The target is protein FAM136A from Protostomia.

Target sequence: MDDAQARVQKAVNSMWNTLDKDCLRKVQIEMLNCSLDCCKNQSLNIEEVQGCMERCSSKLSNTQTFIQNELQMFEDRLQRCVRDCQDRTKDQIGPNPSETELHKHKAGLEKCVVKCVDNHIDLFPNFIKKLTESIKKS

Starting minibinder: MKKKKSKKKKKKSKAERPIKKILKPFFKLKIFVFKISVRVEEFIVEMSGGKNNNEFKKELPKKKKKLKKMKKEIKKILK

Modelled complex:
Amino acid sequence: MDDAQARVQKAVNSMWNTLDKDCLRKVQIEMLNCSLDCCKNQSLNIEEVQGCMERCSSKLSNTQTFIQNELQMFEDRLQRCVRDCQDRTKDQIGPNPSETELHKHKAGLEKCVVKCVDNHIDLFPNFIKKLTESIKKS
Amino acid sequence: MKKKKSKKKKKKSKAERPIKKILKPFFKLKIFVFKISVRVEEFIVEMSGGKNNNEFKKELPKKKKKLKKMKKEIKKILK
Repeated sequence: MDDAQARVQKAVNSMWNTLDKDCLRKVQIEMLNCSLDCCKNQSLNIEEVQGCMERCSSKLSNTQTFIQNELQMFEDRLQRCVRDCQDRTKDQIGPNPSETELHKHKAGLEKCVVKCVDNHIDLFPNFIKKLTESIKKS
Repeated sequence: MKKKKSKKKKKKSKAERPIKKILKPFFKLKIFVFKISVRVEEFIVEMSGGKNNNEFKKELPKKKKKLKKMKKEIKKILK
């Protein structure tokens, strides 16, 4: 379990760095330049500047919602995989398990969970690609 | 058929909003395996039944405390 935790942290950090460098920094810069242009427009009153700046943030806001939804769906799939591991372990445990039997079942459950985690981490490169392409098209 | 009167809440600009909203799901995913580790330990304690002096009962509070610490640190970063 500790090794799987480290692999997830590394994979998530790599995914964040790729998304930040390739996409999110550009979207944020676009929003800030758009907002700057709103403020520079001397023909706008204060309410019009505020409305202008709100429109500038729509792509970033939509990007945030998309990423949140996609990562939530990913987490839900992983949770279902883990729940299946627990259900199978529950079916294998007999009445009144000894401490030795509990260690054995815990080890089997942890192996099943590690497999869930590794299978889902392997999907991260395609997941990043889909996120990046969707963000560029919006 | 329900007619929803659309009341579009304009989200007011707040300093924390863009970065924290994007970062939050990544931090949730980073601690996911540790959260599952706690759940595994809880499950095994549950399956141990009425046995006392269980090794698994000793480890569970330690893991829960560590998880609370990790969640607290994440809240600090996102603040």

All structures and outcomes here were predicted rather than measured, so real binding may differ.

After the first round's mutations, K30A, I36V, R39I and E41R, the binder was predicted to hold the target far more loosely than the starting design did. Originally, binder Lys30 lay against target Gln9 and Val12 and hydrogen-bonded to Asn13, binder Ile36 touched target Val82 and Val113, and binder Glu41 paired with target Lys106. Losing these may have outweighed any relief from removing binder Arg39 near target Arg83, but the mutant could not be placed reliably.

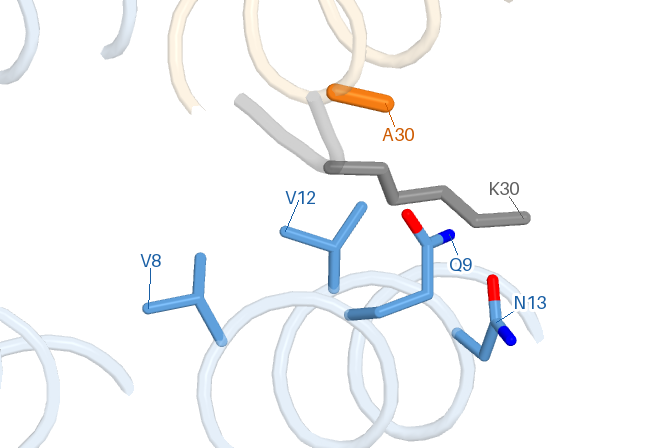
K30A, with the old side chain in gray, the new one in orange, and target Val8, Gln9, Val12 and Asn13 in blue. Dashes in these pictures mark polar contacts in a single prediction; the text goes by what most predictions agree on, which may be fewer bonds.

The M47E mutant looked like an improvement in the prediction. Both methionine and glutamate rested against target Lys90 and Ile93. A negative charge may suit the neighborhood of that lysine, although no salt bridge appeared. M47E was carried forward in the best design so far.

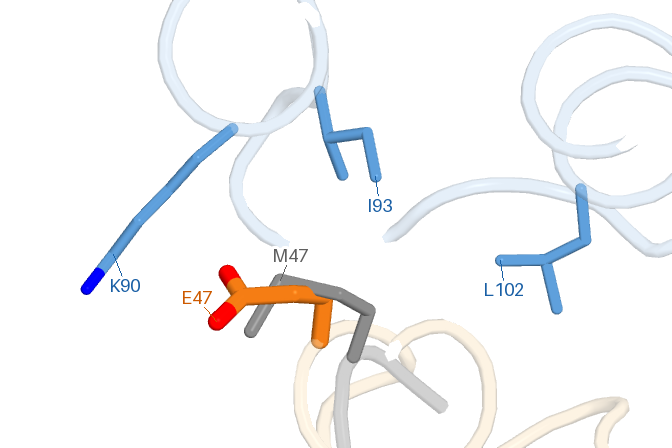
M47E beside target Lys90, Ile93 and Leu102.

Together, P18T, I22L, V40F and S48A left the design a far weaker predicted binder. Binder Thr18 hydrogen-bonded to target Gln64, while binder Leu22 and Phe40 reached target Ile67 and Thr89, respectively. Shortening binder Ser48 cost its contact with target Leu102. The phenylalanine may have been too bulky, but the contacts did not explain so large a drop.

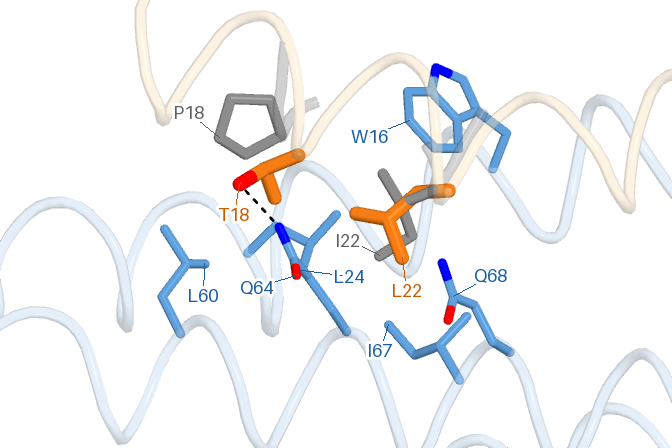
I22L and P18T among target Trp16, Leu24, Leu60, Gln64 and Ile67.

Between the best design so far and the N52T variant, the better predicted binder was the existing design. Asn52, in a binder loop, had hydrogen-bonded to the backbone of target Pro97 and nestled against Ser98 and Glu99. Threonine only grazed target Leu102, perhaps because its shorter, branched side chain could not reach that backbone.

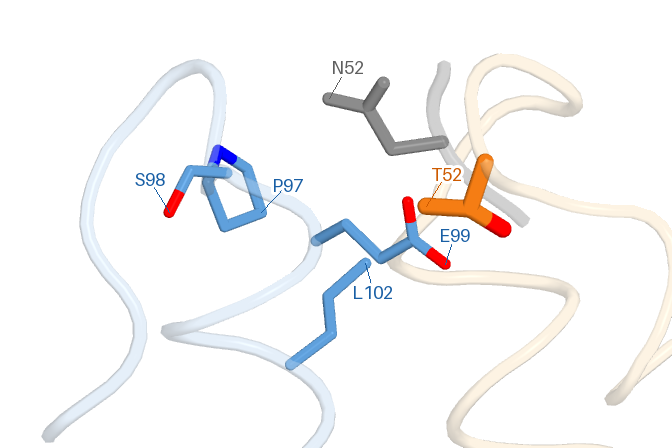
N52T near target Pro97, Ser98, Glu99 and Leu102.

After F56L, the binder was expected to grip more loosely than the best design so far. From the binder's third helix, the Phe56 ring had spanned target Leu102, His103 and Lys106. Leucine reached only Lys106, suggesting that this patch needs breadth as well as hydrophobicity.

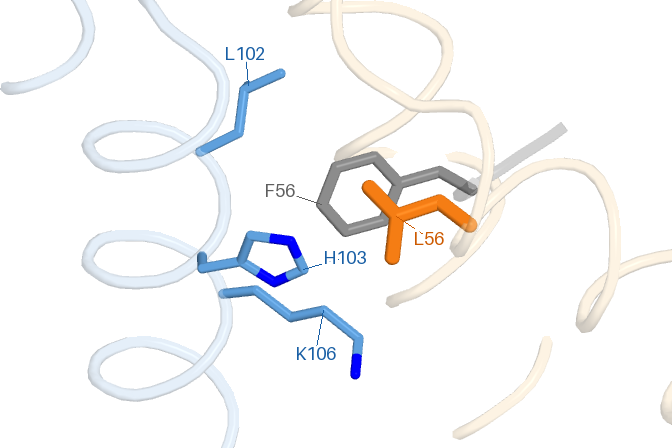
F56L facing target Leu102, His103 and Lys106.

The mutant combining F26L, F34M, E55I and F56W looked like a step backward in the model. Leucine at binder position 26 kept target Val12, Trp16 and Leu71 but lost Met15 and Leu19. Binder Ile55 gave up a hydrogen bond to target His103, while binder Trp56 retained the old ring's partners. Thinner packing at position 26 was a plausible cause, though it was not tested alone.

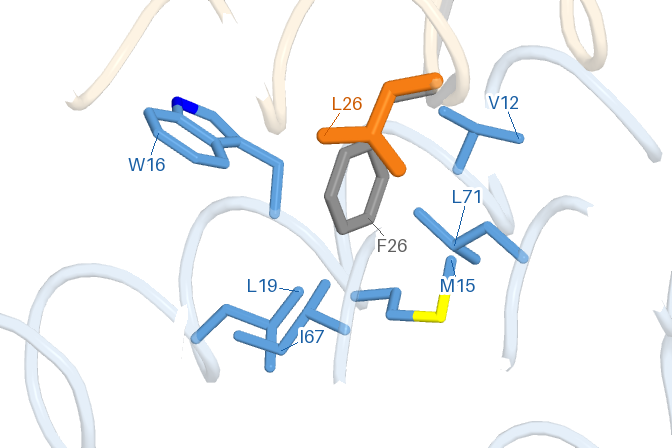
F26L among target Val12, Met15, Trp16, Leu19 and Leu71.

On its own, E41R left the design a weaker predicted binder. Glu41, on the binder's long second helix, had formed a salt bridge with target Lys106. Arginine found a new partner in target Glu110 but put a positive charge beside Lys106, which apparently made the trade unfavorable.

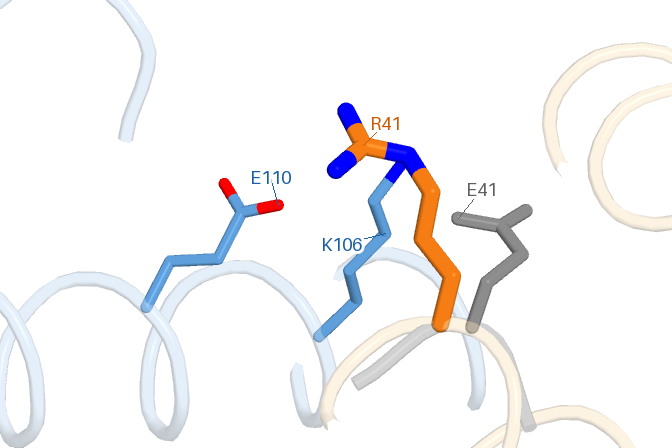
E41R with target Lys106 and Glu110.

Of the best design so far and the I19M variant, neither was predicted to bind better. Isoleucine and methionine both leaned on target Trp16, so one hydrophobic side chain seemed to stand in for the other. The mutation was not kept in this round.

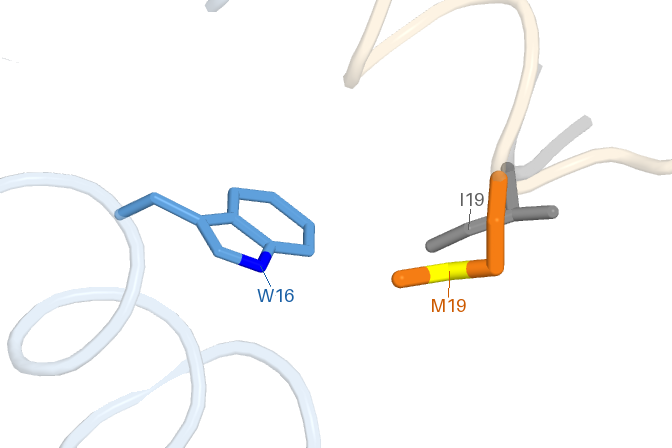
I19M next to target Trp16.

After N52D, the binder's computed hold was looser than that of the best design so far. Aspartate lost the contacts with target Pro97, Ser98 and Glu99. It resembles asparagine in shape but cannot donate a hydrogen bond to a backbone carbonyl, and Glu99 may have repelled it. Together with N52T, this pointed to a need for asparagine's amide.

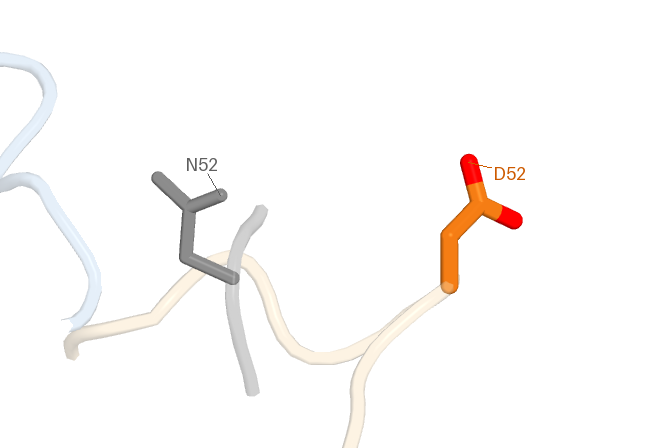
N52D, with the old binder laid onto the new pose and no target residue close enough to draw.

Honestly, the I19R mutant looked like a wash in the prediction. Arginine exchanged packing against target Trp16 for a hydrogen bond to target Gln28, while approaching the target's positively charged Arg25. The gain and the costs may have canceled, and the binder kept Ile19.

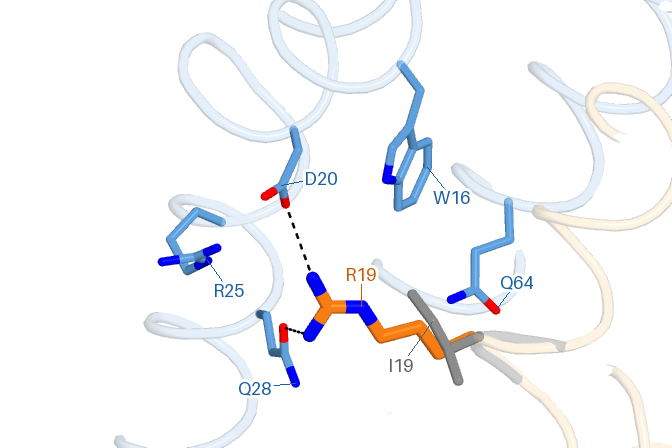
I19R near target Trp16, Asp20, Arg25 and Gln28.

L29V, K30R, E47R and F56Q left the design a far weaker predicted binder, with no dependable bound arrangement to inspect. E47R put a positive charge where glutamate had touched target Lys90, and F56Q removed the ring covering target Leu102, His103 and Lys106. The other two altered binder residues that had met target Glu75, Gln9, Val12 and Asn13. Any of these could have contributed.

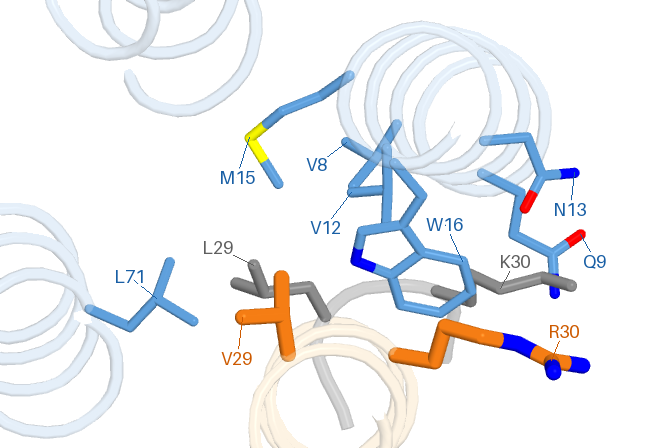
K30R and L29V with target Gln9, Val12, Asn13, Trp16 and Leu71.

Between the best design so far and a variant with V33I, F43L, K51I and N52K, the prediction favored the former. Binder Val33 had fitted among target Met1, Ala4, Gln5, Val8 and Val117, whereas isoleucine touched only Val8, hinting at a tight space. Binder Leu43 lost target Leu109, and binder Lys52 made no lasting contact. Since replacing Asn52 had already hurt on its own, the blame could not be pinned on V33I.

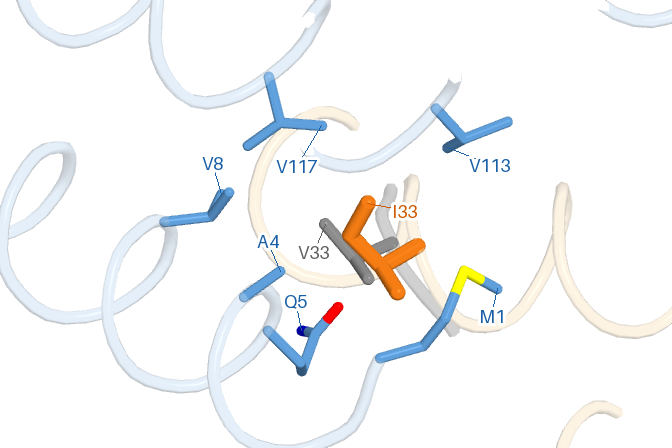
V33I among target Met1, Ala4, Gln5, Val8 and Val117.

After K63Y, the binder was predicted to hold on about as tightly as the best design so far. Binder Lys63, in the third helix, had sat near target Lys106. Tyrosine removed that pairing of like charges but found no stable partner, suggesting that the repulsion had cost little. The lysine stayed.

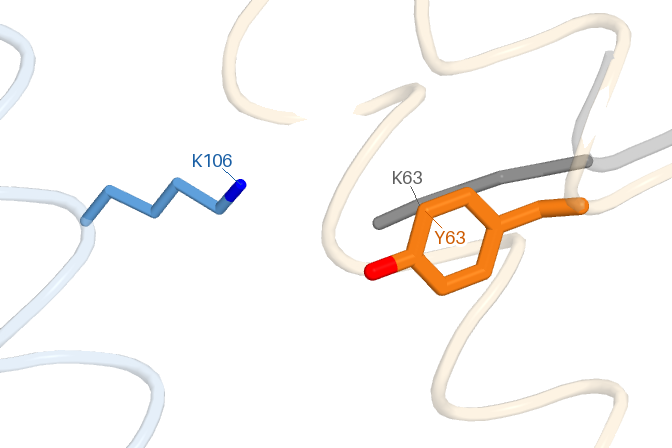
K63Y with target Lys106.

The V33E mutant looked like a large step backward in the model. Glutamate still touched target Met1, Ala4 and Gln5, but lost Val8, Val117 and the backbone hydrogen bond to Gln5. The likely problem was placing a charge in a hydrophobic recess, where little would repay it for shedding water.

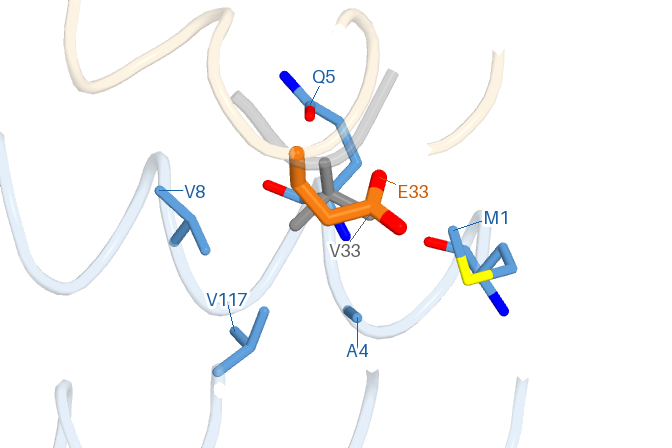
V33E beside target Met1, Ala4, Gln5, Val8 and Val117.

Combining K30A, V33E, I36V and E55R left the design a much weaker predicted binder. Binder Glu33 again missed target Val8 and Val117, and binder Ala30 lost target Gln9 and Asn13. Binder Arg55 dropped the hydrogen bond to target His103, while binder Val36 preserved isoleucine's contacts. V33E alone could have accounted for the result, so this round said little about the others.

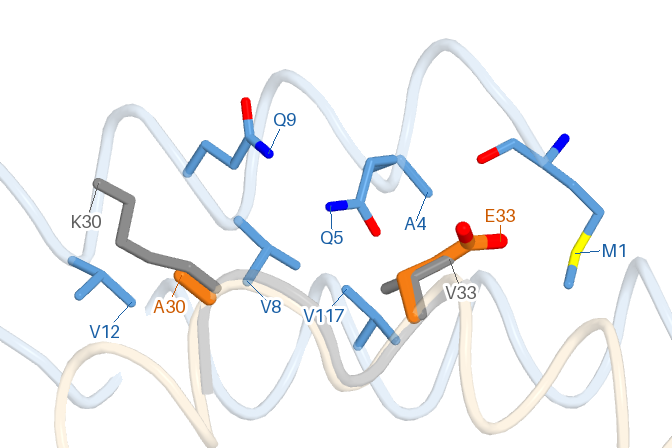
V33E and K30A near target Ala4, Gln5, Val8, Gln9 and Val12.

Of the best design so far and a variant with K21H, L23K, V40I and K71Q, neither came out ahead in predicted binding. Binder Ile40 added target Met1 and Glu110 to valine's contacts, and binder Lys23 still lay against target Trp16. Binder His21 touched target Gln64 in place of a backbone hydrogen bond to Gln68, and binder position 71 stayed off the interface. Losses elsewhere, including binder Lys28's salt bridge to target Glu75, may have offset the gains. The set was not kept.

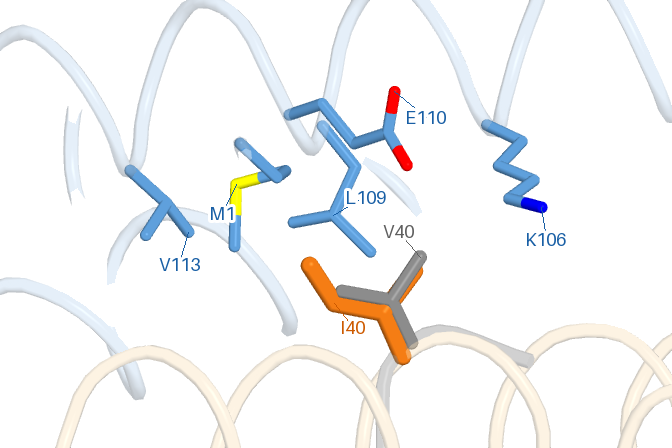
V40I with target Met1, Lys106, Leu109 and Glu110.

After P18I, I19M, L23H and V40I, the binder was predicted to hold on more tightly than the best design so far, and all four were carried forward. Binder Pro18 had only brushed target Gln64, whereas isoleucine settled against Leu60, Ser61 and Gln64. Binder Met19 left target Trp16 for Leu24, Gln28 and Leu60, while binder His23 maintained contact with that tryptophan. Binder Ile40 added target Glu110, and binder Lys14 gained contacts with target Glu54 and Ser57.

Fuller packing near the start of the binder's second helix was a plausible explanation. Still, no mutation could take sole credit: I19M had been neutral alone, and V40I had appeared in a neutral set.

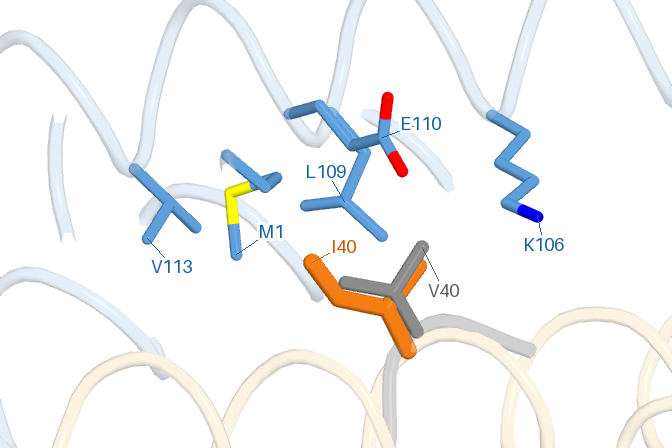
V40I facing target Lys106, Leu109, Glu110 and Val113.

The mutant with F34G, E47D, F56M and K63I looked like a major step backward in the prediction. The shorter Asp47 on the binder no longer reached target Lys90 and Ile93, and binder Met56 merely skimmed target His103. Binder Gly34 lost a backbone hydrogen bond to target Gln5 and may also have loosened the helix, as glycine often does. Several losses probably added up.

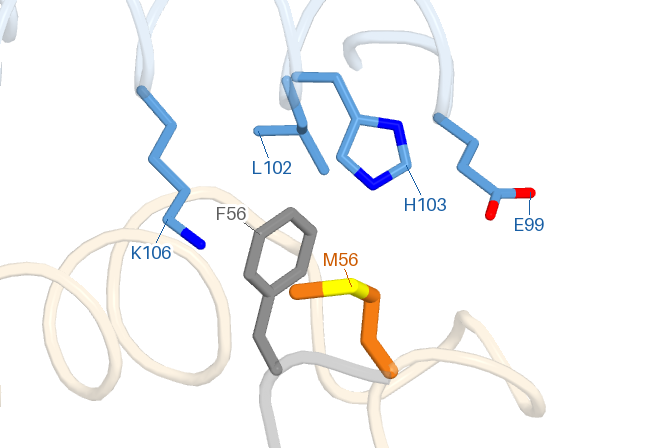
F56M near target Glu99, Leu102, His103 and Lys106.

The best design overall carried P18I, I19M, L23H, V40I and M47E. It was predicted to bind far better than the starting design, with a confidently modelled interface.

Final sequence: MKKKKSKKKKKKSKAERIMKKIHKPFFKLKIFVFKISVRIEEFIVEESGGKNNNEFKKELPKKKKKLKKMKKEIKKILK

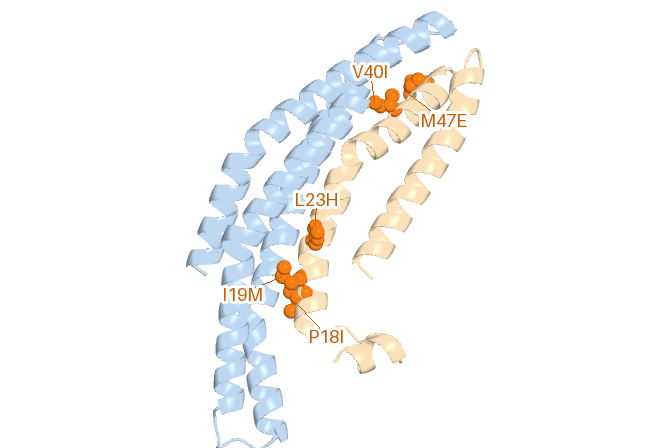
The final complex, with the target in pale blue, the binder in pale orange and the side chains that differ from the start as orange spheres.

For this target, the predictions favored a long binder helix with a mostly hydrophobic face. Binder Ile22 and Phe26 covered the patch around target Trp16, a compact Val33 fitted by target Val8 and Val117, and binder Phe32, Ile36, Ile40, Phe43 and Ile44 continued the stripe. Hydrophobic side chains at binder positions 18 and 19 extended it toward target Leu60, though their benefit appeared only within a group of mutations.

Around that face, the predictions favored glutamates at binder positions 41 and 47, beside target Lys106 and Lys90, an asparagine at 52 to bond with the target's loop backbone, and a phenylalanine at 56 across target Leu102, His103 and Lys106. They most clearly disfavored a negative charge at binder position 33, followed by reversing the charge at 41, replacing Asn52 or shrinking Phe56. Keeping binder Lys30 also looked prudent, although it was only ever changed alongside other residues.